The binder covers a broad face of the small ribosomal subunit protein bS6 from Pseudomonadota: a sheet of strands with exposed hydrophobic side chains, bordered by loops, a helix and several arginines. An 84-residue minibinder lays its first helix across this face and pairs a strand with the sheet's edge.

Target sequence: MRHYEIVFLVHPDQSEQVPAMIDRYKATVESNGGKVHRLEDWGRRQLAYPINKIHKAHYVLLNVECDQAVRDEIETAFRFNDAVIRSLILKRDEAVTDMSALAKAKNDEDAAEKKSAAERASKERAIAAQEARAKEAAEQAKEASPATDDNPDAADAAPAE

Starting binder: GKEEKLAMKYTLFVIIAFAEVHPIALDAKNPEDISVIFNNGEPSVSGEEKKSKEFKEAFNIAKKAFKSGKSGKETIKLIDDFFQ

In silico complex, binder last:
């Protein structure tokens, strides 16, 4: 058993086939006693240079543990699959299970966006609660003391982004 | 020959393209550890050609360019010039 890192590029018009391709390659590895240590679907990304007039491709990262025969089977599948326009197989000394730098940056961005969205939602709830309390206070003031009619000024309406 | 030089050049272009997104491809000590697969009917570099002095020299040029912060486009130009 050896460790391999595989990156393959799928023609953007064939992106819908990527999940099925991944399933087949995983099955080829796992059914022959191997293991998939890392799998990342990077989606469509800009190419550093055009390949056959194509400027984007669907990138997939795999780290697998398999023997040479399985590695050669996967290479043959890439070579004869017209949807896979380029692939790279790198021999590694050990299993790689850690999230790639690209996937880590994406997750950090998503986490920051979720936190910012949660903060905006919390701020909106606090503003709504403040407006509800101000409305309730104005209503109670009219009931408790109708002789003193203080009109509340305009609501504080400018939420920050 | 000329055909082998073109295959070496385009193999390195693929490696550089992958390294721009995922730099581990240029961290390899030996280019022999890297297989670049082209789809049916396109030329590819053999294992023996990856052992050549010319290929190893070009690979090291690409590696040094990336370490110095050059873009994939800049690195591709250096490789294109090397094989002229």
């Amino acid at each position: 058993m050896r460790h391999y890192e595989i990156v393959f590029l799928v023609h953007p018009d064939q992106s819908e086939q990527v999940p099925a391709m991944i399933d087949r390659y995983k099955a080829t590895v796992e059914s022959n006693g191997g293991k998939v240590h890392r799998l990342e679907d990077w989606g469509r990304r800009q190419l550093a240079y055009p390949i056959n007039k194509i400027h984007k491709a669907h990138y997939v990262l795999l780290n697998v543990e398999c023997d040479q025969a399985v590695r050669d089977e996967i290479e043959t599948a890439f070579r004869f699959n017209d949807a896979v326009i380029r692939s790279l197989i790198l021999k590694r000394d050990e299993a790689v299970t850690d999230m790639s730098a690209l996937a880590k940056a994406k997750n950090d961005e998503d986490a920051a966006e979720k936190k910012s969205a949660a903060e905006r939602a919390s701020k909106e709830r606090a503003i709504a609660a403040q407006e509800a309390r101000a409305k309730e206070a104005a209503e109670q003031a009219k009931e408790a003391s109708p002789a003193t009619d203080d009109n509340p000024d305009a609501a504080d309406a400018a939420p920050a982004e | 020959g000329k055909e082998e030089k073109l295959a070496m050049k385009y193999t390195l272009f693929v490696i550089i393209a992958f390294a721009e997104v995922h730099p581990i491809a240029l961290d390899a000590k030996n280019p022999e550890d890297i297989s670049v697969i082209f789809n049916n009917g396109e030329p590819s570099v053999s294992g023996e050609e990856k052992k050549s002095k010319e290929f190893k020299e070009a690979f090291n040029i690409a590696k040094k360019a990336f370490k110095s912060g050059k873009s994939g486009k800049e690195t591709i130009k250096l490789i294109d010039d090397f094989f002229q």

All structures and binding effects here are computed predictions, not laboratory measurements. Each variant is built on the current lead, the best design so far, and compared with it.

## Lys73Thr

Q: Should Lys73Thr go into the affinity-maturation round?

A: It is optional, as predicted binding seems unaffected. Binder position 73 sits on a helix at the edge of the interface, where lysine and threonine alike only graze target Ala48, so there is probably little to gain or lose. The starting design remains the current lead.

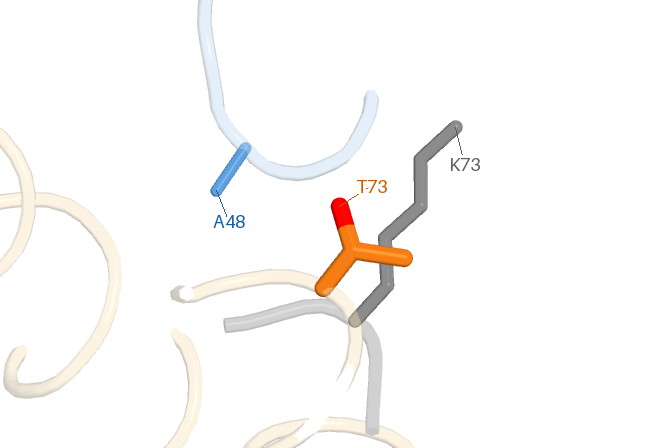
Lys73Thr beside target Ala48, with the old side chain in gray, the new one in orange and the target in blue. In every panel, a dashed line is a polar contact in that particular model; the discussion ignores those that don't recur across predictions.

## Ala17Gln and Phe38Asp

Q: Where does Ala17Gln with Phe38Asp belong: stronger binder, weaker binder or no change?

A: Stronger binder, by prediction. On the binder's first helix, Ala17 rests against target Tyr49; glutamine keeps that contact, reaches target Leu47 and hydrogen-bonds to target Arg86. On the binder's strand, Phe38 simply lies against that arginine, whereas aspartate adds a salt bridge. Giving Arg86 polar partners plausibly helps, though neither change can claim the credit alone. Both are carried forward.

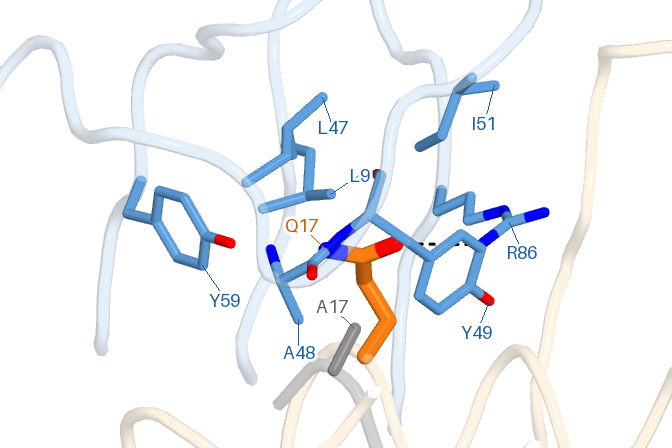
Ala17Gln with target Leu47, Tyr49 and Arg86.

## Phe18Met

Q: Could you tell me whether Phe18Met improves affinity?

A: No, predicted affinity drops. From the first helix, binder Phe18 presses into the target's sheet at Val7, Phe8, Leu9 and Arg86 through Leu88. Methionine keeps most of these neighbours but loses Phe8, and its flexible chain probably fills this largely hydrophobic patch less well than a flat ring. Phe18 stays.

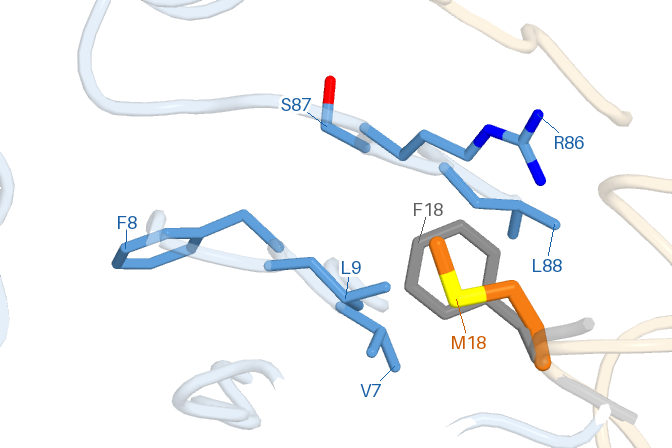
Phe18Met among target Val7, Phe8, Leu9 and Leu88.

## Phe13Leu and Asp38Glu

Q: What do Phe13Leu and Asp38Glu do to binding?

A: They sharply impair modelled binding. Binder position 13, on the first helix, keeps its backbone hydrogen bond to target Tyr49, and the longer Glu38 still forms a salt bridge with target Arg86. Elsewhere, packing against target Phe8 and Lys91 disappears while new hydrogen bonds form. The contacts do not explain so large a drop, and neither change is kept.

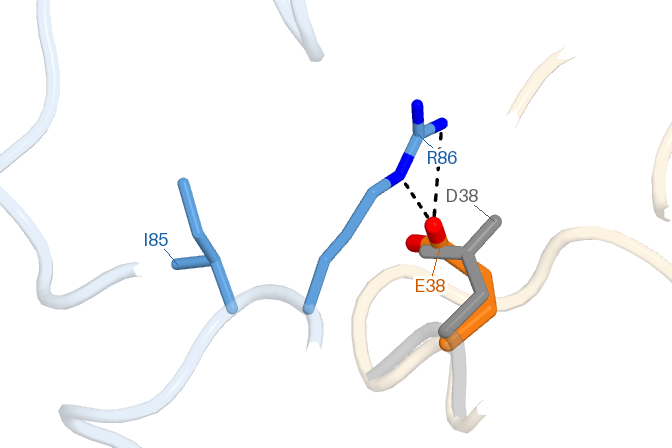
Asp38Glu beside target Ile85 and Arg86.

## Ile37Val and Lys73Thr

Q: Do Ile37Val and Lys73Thr make a better or a worse binder?

A: Neither; predicted binding stays comparable. On the binder's strand, valine retains isoleucine's contacts with target Glu75 and Arg79 and its backbone pairing with target Ser87, so the smaller branched side chain appears sufficient. Binder Thr73 only brushes the target. The current lead stands.

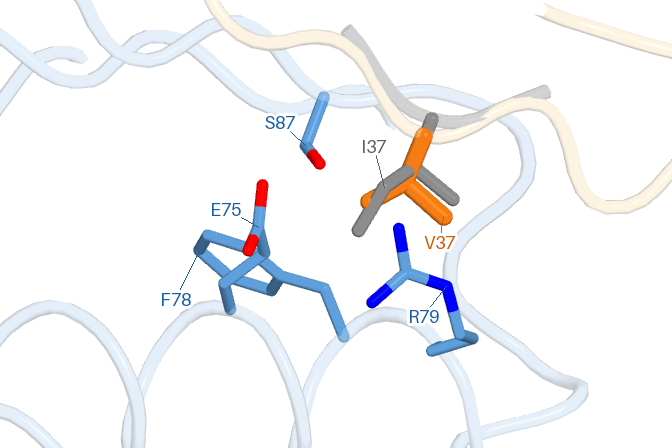
Ile37Val with target Glu75, Phe78, Arg79 and Ser87.

## Lys29His

Q: Is Lys29His worth taking into affinity maturation?

A: It is optional; computed binding is about the same. Lys29, in a binder loop, forms a salt bridge with target Asp93, while histidine finds no lasting partner. The bridge apparently adds little, as is common when water competes for surface charges. The change is not adopted.

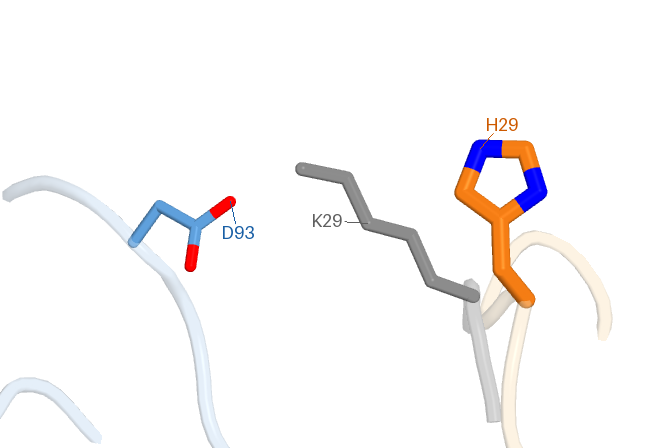
Lys29His near target Asp93.

## Glu20Met and Ser35Leu

Q: Which bin fits Glu20Met with Ser35Leu: stronger, weaker or unchanged?

A: Weaker, in the prediction. Binder position 20, on the first helix, touches target Ala48 either way. On the binder's strand, Ser35 hydrogen-bonds to target Arg71, and leucine trades that bond for packing against target Glu75 and Ile89. Binder Gln17 also loses its bond to target Arg86. The lost polar contacts may outweigh the new packing, but the two changes cannot be separated. Both are dropped.

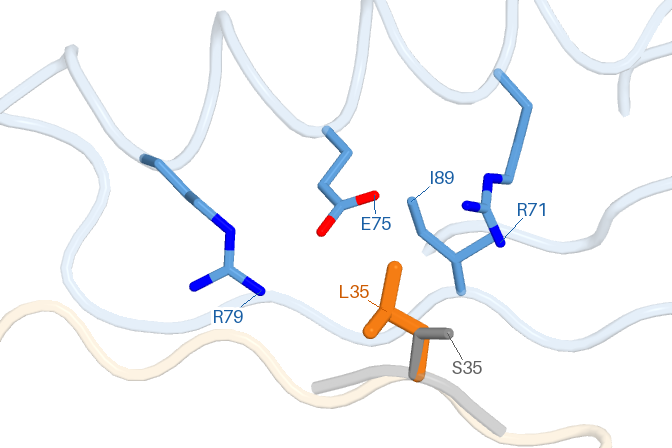
Ser35Leu with target Arg71, Glu75 and Ile89.

## Asp33Ser and Asn39Met

Q: Does affinity improve with Asp33Ser and Asn39Met?

A: No, predicted affinity falls steeply. These loop residues flank the binder's strand. Asp33 lies against target Lys91 and pairs with its backbone, and serine loses both interactions. Asn39 hydrogen-bonds to the backbone of target Phe78 and Val84, which methionine's side chain does not do. Loosening both ends of the strand at once may explain the cost. Neither change is kept.

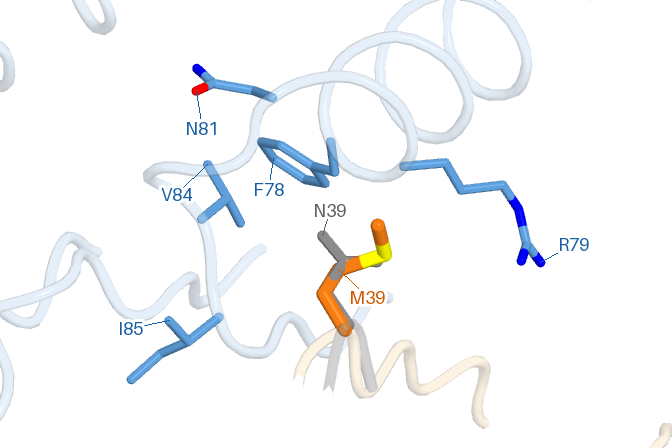
Asn39Met with target Phe78, Arg79, Val84 and Ile85.

## Val21Leu and Ile37Tyr

Q: How do Val21Leu and Ile37Tyr affect binding?

A: They leave modelled binding essentially unchanged. On the binder's first helix, Leu21 keeps target Tyr59 and exchanges Leu102 for Arg45. On the strand, Tyr37 keeps target Arg79 and exchanges Glu75 for Phe78. Binder Asn39 loses its side-chain hydrogen bonds while packing grows elsewhere, so gains and losses may cancel. The current lead holds.

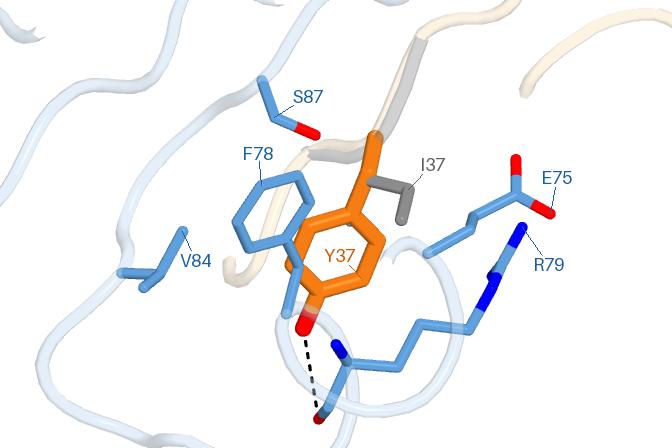
Ile37Tyr with target Glu75, Phe78 and Arg79.

## Val21Phe and Ile37Ser

Q: Is the binder better or worse with Val21Phe and Ile37Ser?

A: Worse, according to the prediction. Binder Phe21 keeps target Tyr59, leaves Leu102 and reaches Arg45 and Gln46. Binder Ser37 preserves the backbone pairing but no longer leans on target Glu75 and Arg79. Serine may be too small to reach that helix, although the bulky ring at 21 could also contribute. Both are set aside.

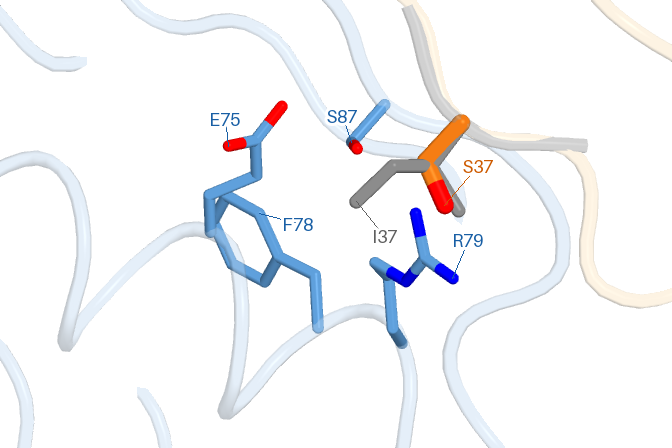
Ile37Ser with target Glu75, Arg79 and Ser87.

## Asn39Ile

Q: Should affinity maturation include Asn39Ile?

A: No; it seems to undermine predicted binding. Isoleucine holds the binder loop's contacts with target Ile85 but cannot reproduce asparagine's bonds to the backbone of target Phe78 and Val84. Those bonds also vanish in the Val21Leu and Ile37Tyr variant at no net cost, so a branched hydrophobic residue may additionally suit this loop poorly. Asn39 stays.

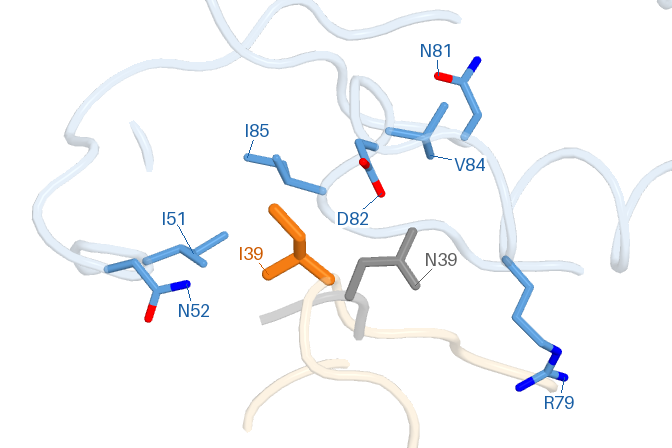
Asn39Ile near target Arg79, Val84 and Ile85.

## Gln17Glu and Asn40Asp

Q: Can you say whether Gln17Glu and Asn40Asp raise affinity?

A: They lower the expected affinity. Each turns a binder amide into an acid. Glu17 replaces a hydrogen bond to target Arg86 with a salt bridge but loses target Leu47. In the loop, Asp40 gives up asparagine's packing against target Ile51 and its bonds to target Asn52 and the Ile85 backbone. Those losses may outweigh the new charge pair. Neither change goes forward.

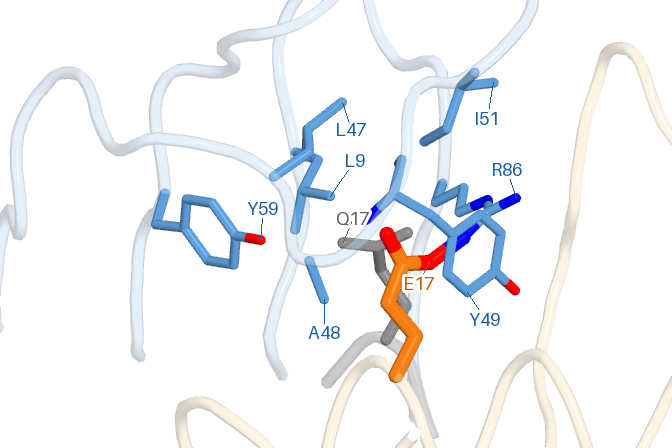
Gln17Glu with target Leu47, Ala48, Tyr49 and Arg86.

## Ile24Glu

Q: What does Ile24Glu do to binding?

A: It enhances predicted binding. Ile24, on the binder's second helix, only skims target Glu5, Leu90 and Arg92. Glutamate forms a salt bridge with target Arg38, and its backbone hydrogen-bonds to Arg92. An acid seems to suit this arginine-lined rim, despite the like charge of Glu5 nearby. This variant becomes the current lead.

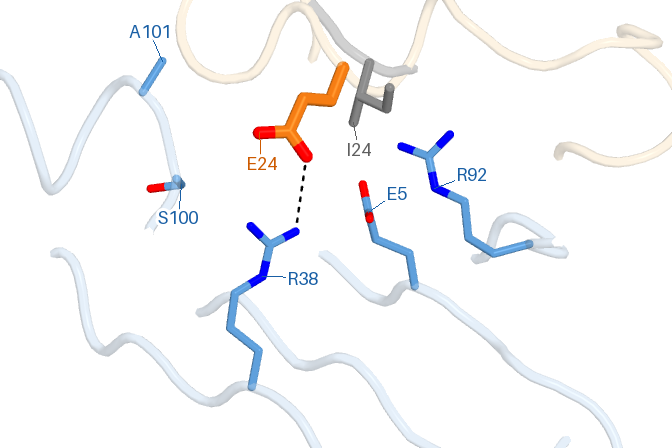
Ile24Glu with target Glu5, Arg38 and Arg92.

## Val14Arg

Q: Would you judge Val14Arg a better or a worse binder?

A: A worse binder, as modelled. Val14, on the binder's first helix, gives target Arg86 a small neutral surface to rest on. Arginine still touches it but brings positive charges close together, and repulsion is the likely cost. Val14 stays.

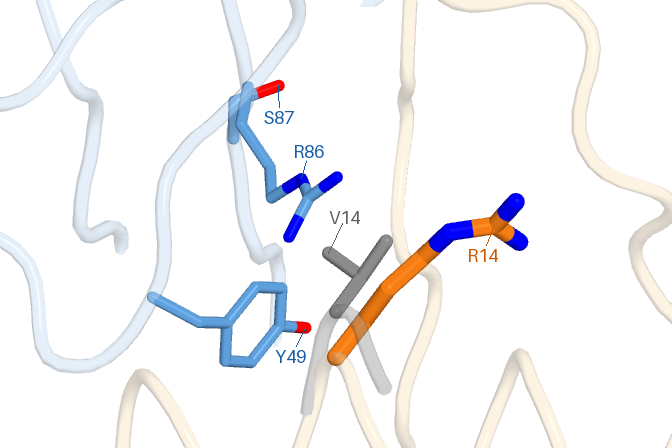
Val14Arg with target Tyr49, Arg86 and Ser87.

## Phe18Tyr and Ala28Met

Q: Do Phe18Tyr and Ala28Met belong in the maturation round?

A: No; they seem to undermine computed binding severely. Binder loop position 28 contacts target Leu90 either way. Tyr18, however, hydrogen-bonds to target Glu5 and meets Trp42, abandoning target Phe8, Leu9, Arg86 and Ser87. Binder His22 loses packing too. The hydroxyl may draw the ring out of its hydrophobic seat, though Phe18Tyr is not tested alone. Both are dropped.

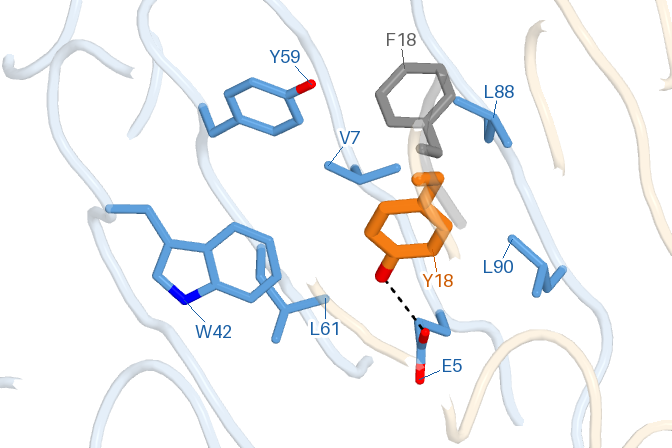
Phe18Tyr with target Glu5, Val7, Trp42 and Leu88.

## Gln17Phe and Ile37Lys

Q: How would you sort Gln17Phe with Ile37Lys: stronger, weaker or no change?

A: Weaker, by prediction. Binder Phe17 touches more of the target, including Leu9 and Ile51, but forfeits glutamine's hydrogen bonds to the backbone of target Ala48 and Tyr49. Binder Lys37 keeps only the backbone pairing, losing target Glu75 and Arg79. Either loss could be responsible, and the current lead stands.

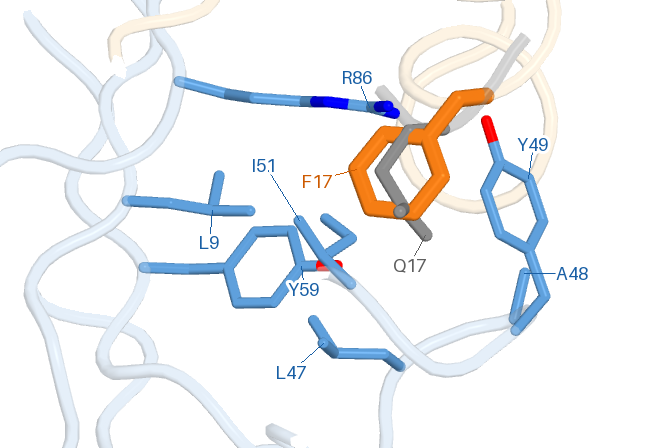
Gln17Phe with target Leu9, Ala48, Tyr49 and Ile51.

## Ile37Tyr and Ile76Lys

Q: Could you tell me whether Ile37Tyr with Ile76Lys improves affinity?

A: Yes, predicted affinity improves. Binder Tyr37 again trades target Glu75 for Phe78, an aromatic neighbour, and binder Asn39 again loses its side-chain bonds. On the binder's fifth helix, Lys76 lies against target Tyr49 as isoleucine does. Since Ile37Tyr brings no net gain alongside Val21Leu, the benefit may depend on lysine or on the other differences between the designs; the contacts do not settle it. Both changes are carried forward.

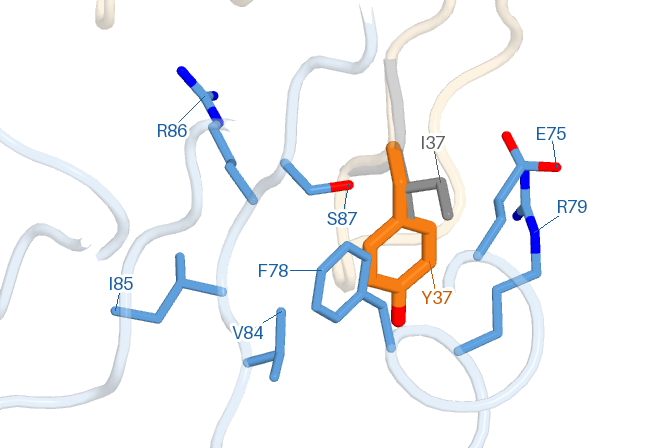
Ile37Tyr with target Glu75, Phe78, Arg79 and Ser87.

## Glu20Ser and Asp33Val

Q: What happens to binding with Glu20Ser and Asp33Val?

A: Modelled binding is impaired. The shorter binder Ser20 scarcely reaches target Ala48, which glutamate rests against. Binder Val33 touches target Leu90 but loses aspartate's packing and backbone pairing with target Lys91, perhaps fraying the end of the strand. Binder Gln17 also loses hydrogen bonds to target Tyr49 and Arg86. Neither change can be singled out, and neither is kept.

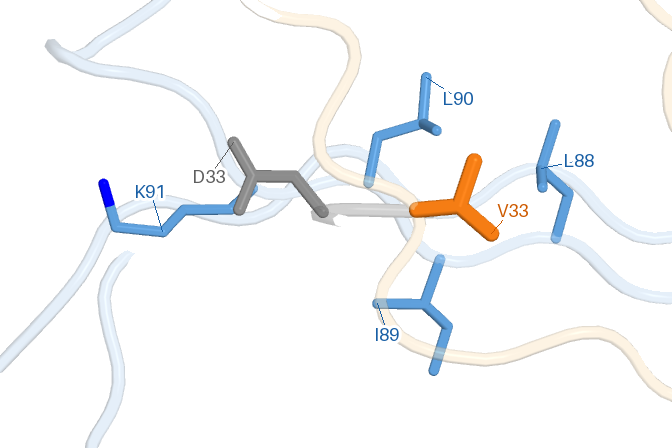
Asp33Val near target Leu90 and Lys91.

## What this target wants

The best design overall carries Ala17Gln, Ile24Glu, Ile37Tyr, Phe38Asp and Ile76Lys. It is predicted to bind far better than the start, with a confidently modelled interface.

Final binder: GKEEKLAMKYTLFVIIQFAEVHPEALDAKNPEDISVYDNNGEPSVSGEEKKSKEFKEAFNIAKKAFKSGKSGKETKKLIDDFFQ

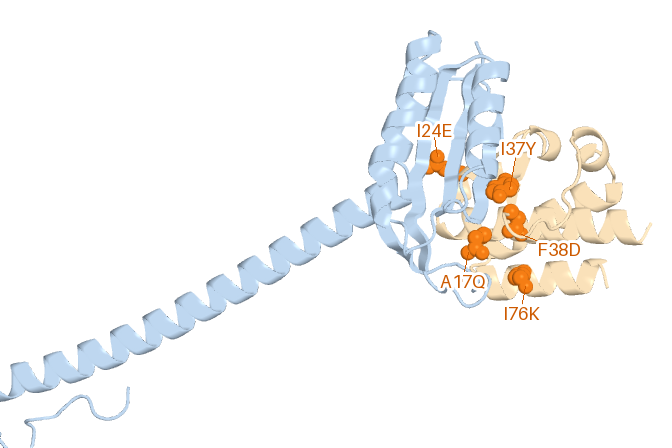
The final complex, with the target in pale blue, the binder in pale orange and side chains that differ from the start as orange spheres.

The predictions favor a hydrophobic centre surrounded by polar partners for the target's arginines. At the centre, binder position 18 does best as phenylalanine, with Val21 and His22 covering target Trp42 nearby. Around target Arg86, the favored binder set is a small neutral Val14, a hydrogen-bonding Gln17 and a short acidic Asp38. An acid at binder position 24, facing target Arg38, is the one gain traced to a single change.

Along the sheet's edge, the favored designs keep backbone pairing from binder Asp33 to Asn39, with polar Ser35 and Asn40, and a side chain at 37 that packs against the target's helix, as isoleucine, valine and tyrosine do. Binder positions 29 and 73 tolerate the changes tried.

The predictions argue against methionine at binder position 18, arginine at 14 and isoleucine at 39. With less certainty, because these changes come in pairs, they also disfavor tyrosine at 18, serine or lysine at 37, and replacing Asp33, Ser35 or Asn40 with residues that lose their hydrogen bonds.